# A nanobody against the bacillithiol system protein YtxJ

The surface that this nanobody covers on YtxJ from Luteitalea is built from two helices and their adjoining loops. One helix is acidic and leads into a loop bearing further carboxylates, prolines and a tryptophan. The other displays small and aliphatic residues, a histidine and an asparagine.

Target sequence: MRVLTSLDALEAALASAASDPVLFFKHSETCGMSLQAHEEMRDLVADPEWPVPVYLVSVQASRPVSNAMAARFGVRHASPQVLLVRDGAVQWHTSHLAITVGAIHAAVNA

Starting nanobody: QVQLQESGGGLVQAGGSLRLSCAASGNDISKYTMGWYRQAPGKEREFVAAISRRGSTGYADSVKGRFTISRDNAKNTVYLQMNSLKPEDTAVYYCASRFNKYWGQGTQVTVSS

Modelled complex:
């Protein structure tokens, strides 16, 4: 997973997602559901055949980035939250205990 | 060498049920996400279902509520329970491992009206 800590990094990640999808994972280090979601995201990227980049955003350490994502995408903030972005638009998102490898596979293949 | 072998296909009337199996060898499926895909004549292969190593599942919208993916790691086998089958479910069904790197030979499912 690639960590985002600035608005410039967010814009660079979005530019790279023009024709190819990317995933953003927003998490909180103080939330138990974030630990479970983090394990799901680690499992997802542990397979070297997984082709979709995953960007990690700490809600606590990078709050301006987290806020900019909510505003830019028009998707209500949640923590933990996963967003699938293609062509600068959110195609799918989920949050909390719904963040699973199975759900992400379904969304990417949709 | 990884091999995936599907079985359990056949002819069934609309509204009927089938259970597909995918036996794996050369690959310990307990470590990987496994999936089912299908291909109807003249169409591209499409996603049906996935199950993660931890048991989380995802489904294509067209099969949600009707199909159930499951795994038996002790038998190194993945299943697809297909209920309330429709003619539009007619396809060759493929088992896949490691995000589409490994495929089986497929099993034909035909749903008659």
């Amino acid at each position: 997973m690639r960590v985002l800590t600035s608005l410039d990094a967010l814009e660079a990640a979005l530019a790279s997602a023009a024709s190819d999808p990317v995933l953003f994972f927003k998490h909180s280090e103080t939330c138990g559901m974030s630990l479970q979601a983090h394990e799901e995201m680690r499992d997802l990227v542990a397979d070297p055949e997984w082709p979709v980049p995953v960007y990690l955003v700490s809600v606590q350490a990078s709050r301006p980035v987290s806020n900019a994502m909510a505003a830019r995408f028009g998707v209500r903030h949640a923590s933990p939250q996963v967003l699938l972005v293609r062509d600068g638009a959110v195609q799918w998102h989920t949050s909390h205990l719904a963040i699973t490898v199975g759900a992400i596979h379904a969304a990417v293949n949709a | 060498q990884v091999q995936l072998q599907e079985s359990g296909g056949g002819l069934v009337q609309a509204g009927g049920s089938l259970r597909l199996s995918c036996a794996a060898s050369g690959n310990d499926i307990s470590k990987y996400t496994m999936g089912w895909y299908r291909q109807a004549p003249g169409k591209e292969r499409e996603f049906v279902a996935a199950i993660s190593r931890r048991g989380s599942t995802g489904y294509a919208d067209s099969v949600k509520g009707r199909f159930t993916i499951s795994r038996d790691n002790a038998k190194n086998t993945v299943y697809l329970q297909m209920n309330s089958l429709k003619p539009e479910d007619t396809a060759v069904y493929y088992c896949a491992s490691r995000f589409n790197k490994y495929w089986g030979q497929g099993t034909q499912v035909t749903v008659s009206s």

Residues are numbered sequentially along each chain, not by an antibody convention. All structures and outcomes here are computed predictions, and none has been checked by experiment.

At the outset, the binder's CDR2 loop reaches the target's Glu39, Glu40, Asp43 and Thr100 to Gly102. CDR3 lies against the Asp47 to Pro51 loop, His105 and Val108, while framework Phe47 rests on the target's Ala106 and Asn109. Each step is compared with the working design, the best so far.

## Step 1: serine in place of Thr33, tyrosine in place of Ser52

The pair is predicted to weaken binding greatly. In the starting design, Thr33 of CDR1 packs against the target's His105, and Ser52 of CDR2 against its Val101. The variant has no reliable pose. Removing a methyl group may loosen one contact, and adding a ring may crowd the other, but the effects cannot be separated.

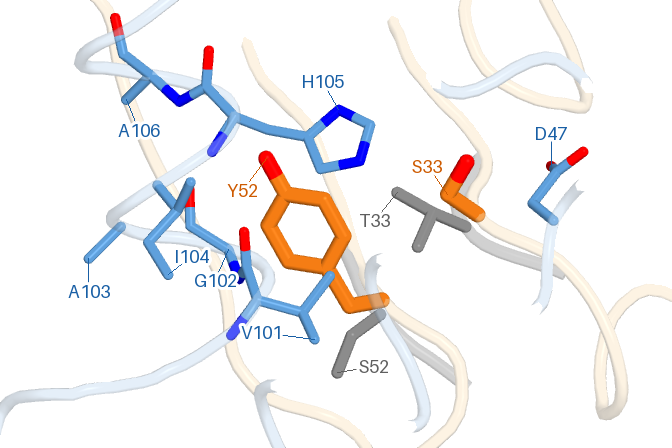
Serine in place of Thr33 and tyrosine in place of Ser52, laid onto the earlier pose near Val101 and His105, with old side chains gray, new ones orange and target residues blue. Here and below, any dashes link polar atoms that lie close in one sampled model; only those that persist from model to model count as bonds in the text.

## Step 2: serine in place of Thr33, asparagine in place of Gly58

This variant ranks far worse. Gly58 of CDR2 only grazes the target's Gly102, Ala103 and Ala106, where a side chain might lack room, and the model cannot place the variant with confidence. Serine at binder position 33 is shared with step 1, which makes it suspect without proving it responsible.

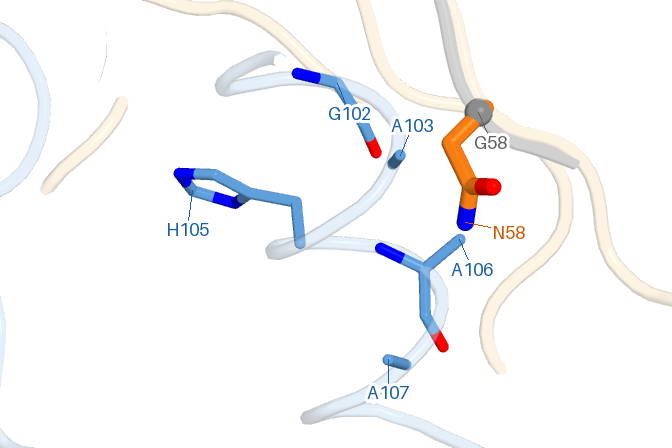
Asparagine in place of Gly58, laid onto the earlier pose beside the target's Gly102, Ala103 and Ala106.

## Step 3: serine in place of Arg53

Predicted binding falls sharply. Arg53 of CDR2 forms a salt bridge with the target's Asp43, and with serine no dependable binding mode emerges. Serine has neither the charge nor the reach of arginine, so the lost ion pair is the likely cause.

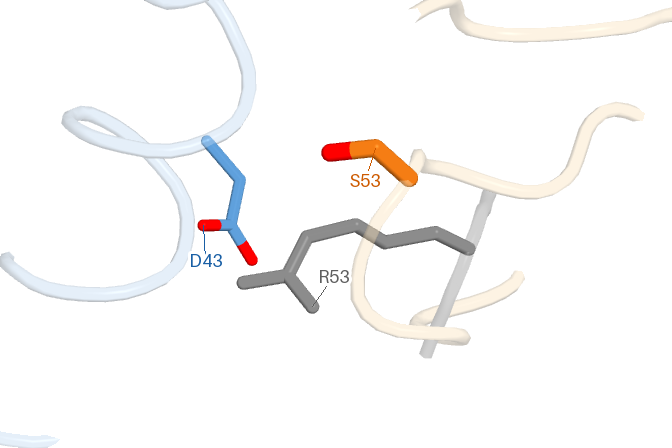
Serine in place of Arg53, with the target's Asp43.

## Step 4: alanine in place of Thr57

The design ranks much worse. Thr57 of CDR2 merely brushes the target's Thr100, Gly102 and Ala103, yet the alanine variant has no well-defined pose. Such light contacts do not explain the loss. The branched threonine may help to shape its own loop.

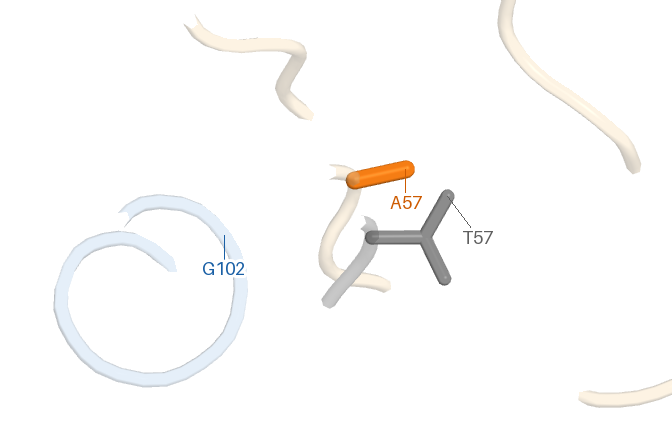
Alanine in place of Thr57, near the target's Gly102.

## Step 5: tyrosine in place of Phe99

This substitution is predicted to strengthen binding. Phe99 of CDR3 packs among the target's Trp50, Pro51, His105 and Val108. Tyrosine keeps the first three contacts, exchanges Val108 for Glu49, and makes a hydrogen bond to Asn109. The site appears to suit an aromatic ring with a polar tip, which preserves the packing while reaching an amide at the edge. The Tyr99 variant becomes the working design.

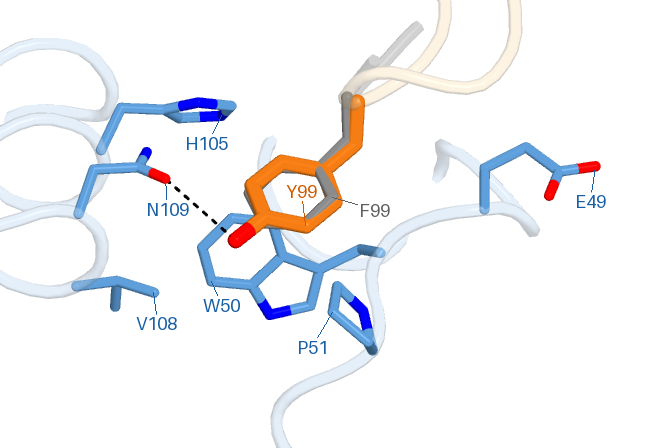
Tyrosine in place of Phe99, among the target's Glu49, Trp50, Pro51, His105, Val108 and Asn109.

## Step 6: threonine in place of Arg54, alanine in place of Thr57

Together these rank far below the working design. Arg54 of CDR2 packs against the target's Asp43 and forms a salt bridge with it, while Thr57 skims Gly102 and Ala103. The variant's placement is uncertain. Since alanine at binder position 57 was damaging alone, the result says little about the need for Arg54.

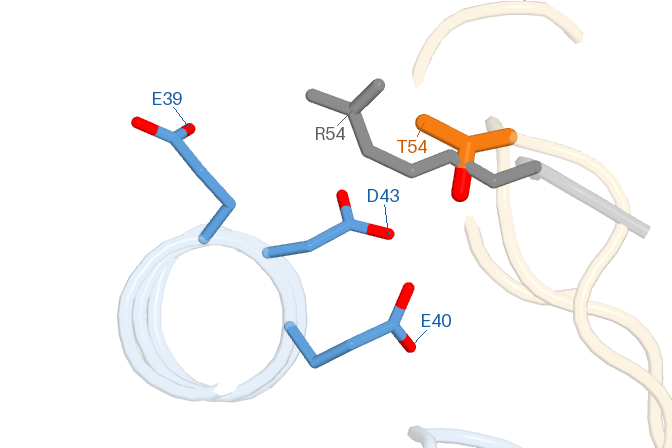
Threonine in place of Arg54, with the target's Glu39, Glu40 and Asp43.

## Step 7: glycine in place of Ser56, phenylalanine in place of Tyr99

A large loss of binding is predicted. Ser56 of CDR2 packs on the target's Thr100 and hydrogen-bonds to the backbone of Gly102, and Tyr99 bonds to Asn109. Both binder hydroxyls are removed, and no trustworthy pose remains. Undoing the gain of step 5 probably contributes, though the glycine's share is unknown.

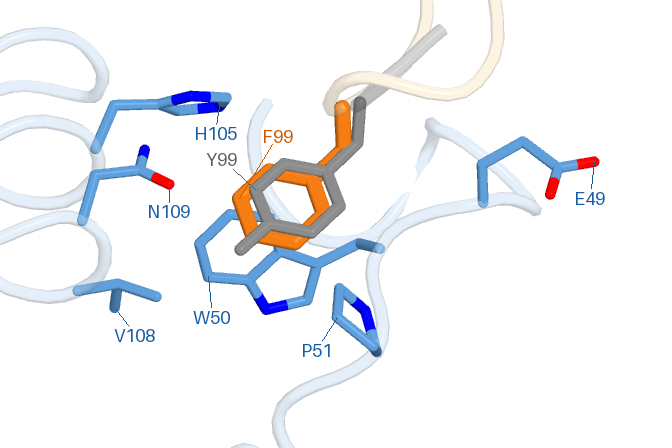
Phenylalanine in place of Tyr99, with the target's Trp50, Pro51, His105 and Asn109.

## Step 8: arginine in place of Lys31, alanine in place of Thr57

The combination ranks worse. Neither lysine nor arginine at position 31 of CDR1 makes lasting contact with the target, and Ala57 grazes the target's Gly102 and Ala103 just as threonine does. The contacts leave the decline unexplained, although it agrees in direction with the earlier Ala57 variants.

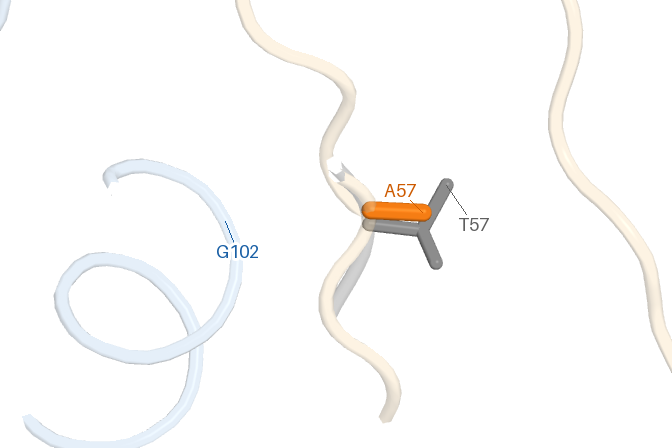
Alanine in place of Thr57, beside the target's Gly102.

## Step 9: threonine in place of Arg54, arginine in place of Asn100

Binding is predicted to strengthen. In CDR3, Asn100 hardly reaches the target's Asn109, whereas the longer Arg100 forms a hydrogen bond with it. In CDR2, Thr54 gives up the arginine's packing and salt bridge with Asp43, and only brushes the target's Glu40 and Asp43. The binder also loses a hydrogen bond from Tyr37 to Asn109 and a salt bridge from Arg98 to Glu49.

The new hydrogen bond may offset these losses, and Arg53, still paired with Asp43, may make a second arginine there unnecessary. Neither substitution is tested alone, so the gain belongs to the pair. Both join Tyr99 in the working design.

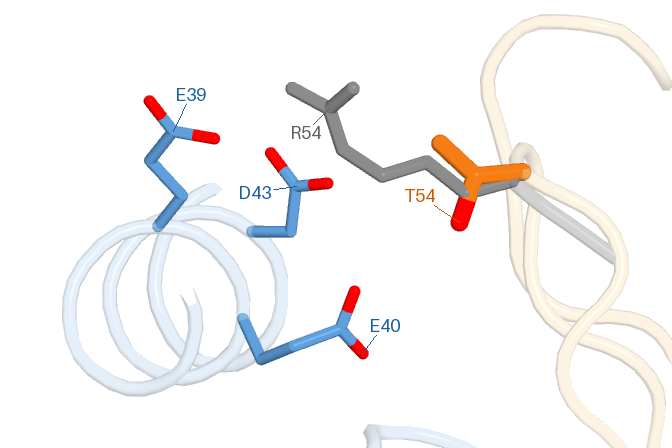
Threonine in place of Arg54, facing the target's Glu39, Glu40 and Asp43.

## Step 10: serine in place of Ala50, isoleucine in place of Thr57

This variant ranks worse than the new working design. Ala50 of CDR2 packs on the target's His105, and serine makes a hydrogen bond to it instead. Ile57 retains only a glancing contact with Gly102.

Other contacts shift as well. The binder's Thr54 now packs on Asp43, Ser56 moves from the target's Thr100 to Val101, and Arg98 loses both its salt bridge with Asp47 and its packing on Glu49. The rearrangement seems to cost more than the added hydrogen bond returns.

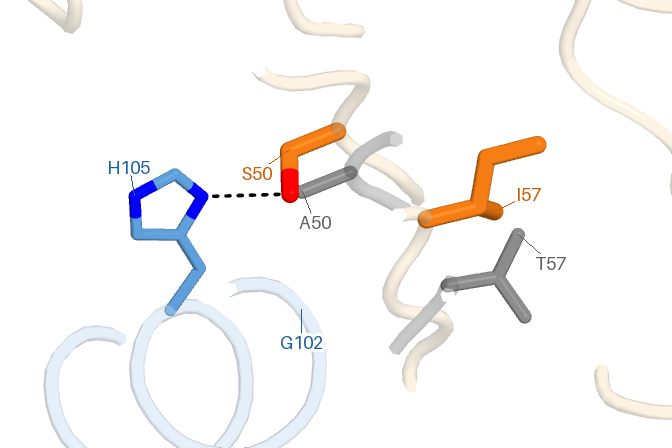
Serine in place of Ala50 and isoleucine in place of Thr57, with the target's Gly102 and His105.

## Step 11: glycine in place of Ser56, proline in place of Arg98

The model predicts much weaker binding. Arg98 of CDR3 ordinarily pairs with the target's Asp47 and lies against Glu49, while Ser56 holds Thr100 and Gly102. No convincing pose is found for the variant. Proline removes a charge and restricts the backbone next to Tyr99, either of which could matter, but the glycine may also contribute.

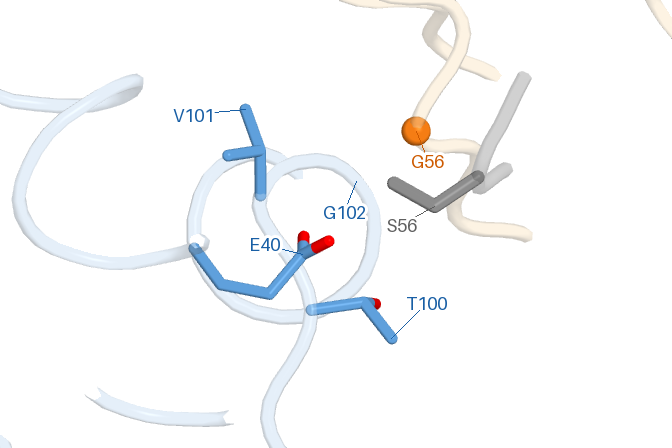
Glycine in place of Ser56, near the target's Glu40, Thr100, Val101 and Gly102.

## Step 12: tyrosine in place of Arg98, leucine in place of Tyr99

The ranking drops steeply. Tyrosine cannot reproduce the salt bridge from Arg98 to the target's Asp47. Leucine lacks the flat ring that Tyr99 sets against Trp50, Pro51, His105 and Asn109, as well as its hydroxyl. With both CDR3 residues changed, the complex cannot be modelled reliably, and either loss could be responsible.

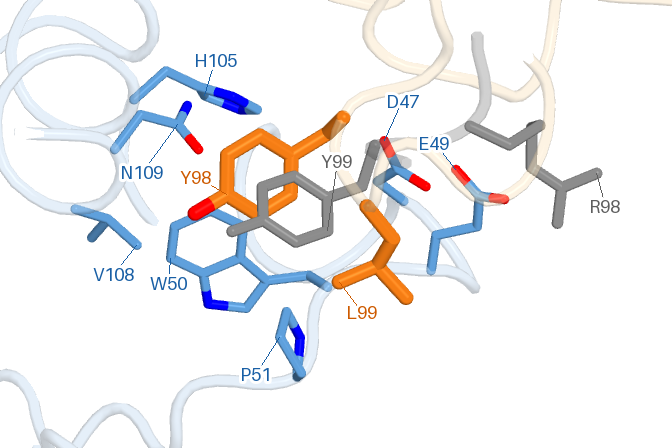
Tyrosine in place of Arg98 and leucine in place of Tyr99, with the target's Asp47, Trp50, Pro51, His105 and Asn109.

## Step 13: glycine in place of Arg98, asparagine in place of Arg100

These substitutions are predicted to weaken binding severely. They remove the arginines that engage the target's Asp47 and Asn109, and the pose becomes indeterminate. Earlier designs dock with Asn100, which suggests that losing Arg98 matters, though it is never replaced alone.

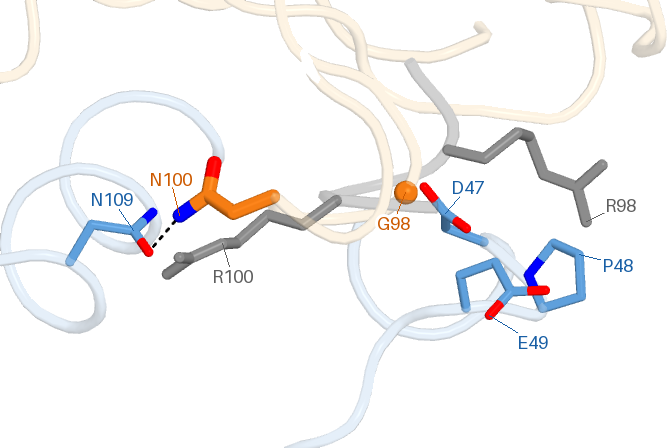
Glycine in place of Arg98 and asparagine in place of Arg100, with the target's Asp47, Glu49 and Asn109.

## Step 14: glycine in place of Ser52, glycine in place of Ser56

Predicted binding is essentially unchanged. Gly52 only skims the target's Asp43 and Val101, where serine packed on Val101. Gly56 loses the packing on Thr100 but bonds to Gly102 backbone to backbone.

Meanwhile, the binder's Arg53 gains packing and a backbone hydrogen bond with Asp43, and Thr54 gains a hydrogen bond to Glu40. A more flexible CDR2 may settle so as to make up for the missing side chains. Gly56 is thus tolerated in this setting, which shifts suspicion toward its partners in steps 7 and 11. The working design keeps both serines.

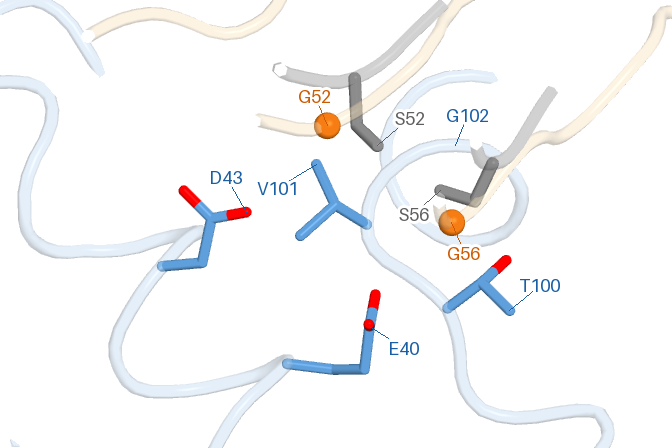
Glycine in place of Ser52 and of Ser56, with the target's Glu40, Asp43, Thr100, Val101 and Gly102.

## Step 15: leucine in place of Ala50

This single change ranks far worse. The methyl group of Ala50 rests on the target's His105, and the leucine variant has no credible pose. The likeliest reading is that the space against this helix is too tight for a larger side chain, even a nonpolar one.

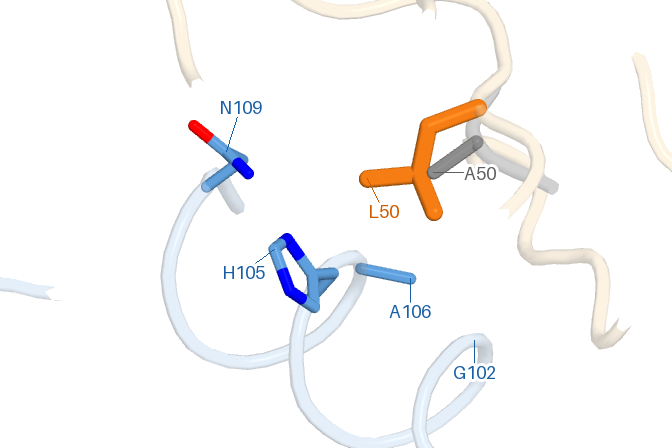
Leucine in place of Ala50, beside the target's Gly102, His105, Ala106 and Asn109.

## Step 16: tryptophan in place of Tyr32, proline in place of Ser56

The pair is expected to weaken binding substantially. Tyr32 of CDR1 has only marginal contact with the target's Asp47, while Ser56 engages Thr100 and Gly102. The variant cannot be placed with assurance. Proline has neither a hydroxyl nor a backbone NH to offer Gly102, which may set it apart from serine and glycine, but the bulkier tryptophan could also be at fault.

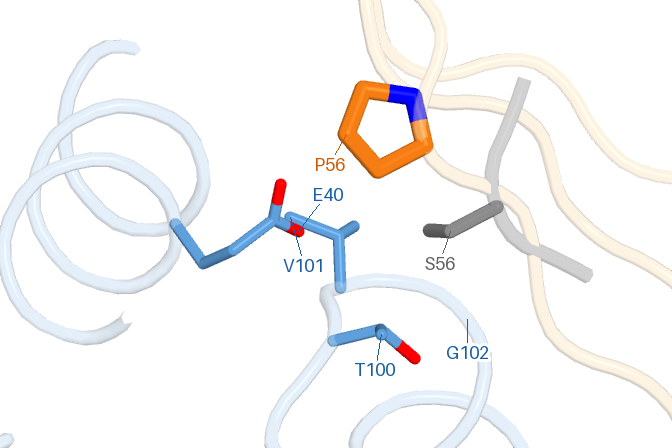
Proline in place of Ser56, near the target's Glu40, Thr100, Val101 and Gly102.

## The resulting design

The best design overall comes from step 9, with threonine in place of Arg54, tyrosine in place of Phe99 and arginine in place of Asn100. It ranks far better than the starting nanobody, and its interface is predicted with confidence.

Final nanobody: QVQLQESGGGLVQAGGSLRLSCAASGNDISKYTMGWYRQAPGKEREFVAAISRTGSTGYADSVKGRFTISRDNAKNTVYLQMNSLKPEDTAVYYCASRYRKYWGQGTQVTVSS

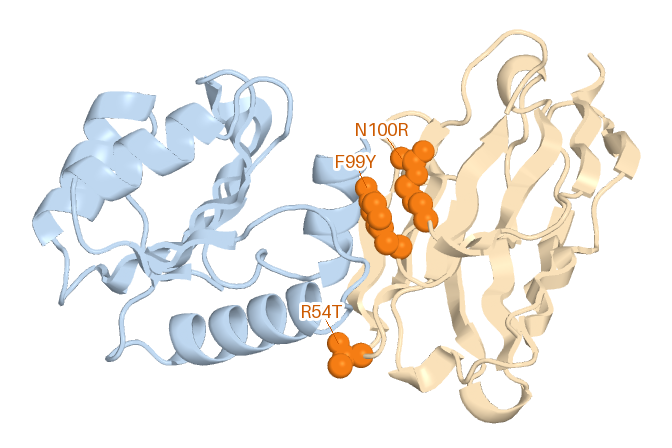
The whole final complex, with the target pale blue, the binder pale orange and the side chains that differ from the start as orange spheres.

## What this target wants from a binder

The predictions favor a hydroxyl-bearing aromatic residue at binder position 99, packed among the target's Trp50, Pro51 and His105 and bonded to Asn109. On the acidic surface they favor long, positive side chains: Arg53 for Asp43 and, less directly shown, Arg98 for Asp47. Lys101 pairs with the target's Glu49 but is never varied. Charge at binder position 54 appears dispensable when Arg100 is present to reach Asn109.

Against the target's Thr100 to Ala106 stretch, the models favor compact binder residues: Thr33, Ala50, and serines at 52 and 56, with paired glycines about as good. Framework Phe47, also untested, covers Ala106 and Asn109. Thr57 is worth keeping despite its faint contacts, since every variant replacing it ranks worse. The predictions argue against adding bulk at position 50 or stripping the charge from position 53, and, on the weaker evidence of paired substitutions, against replacing Arg98 or putting proline at 56.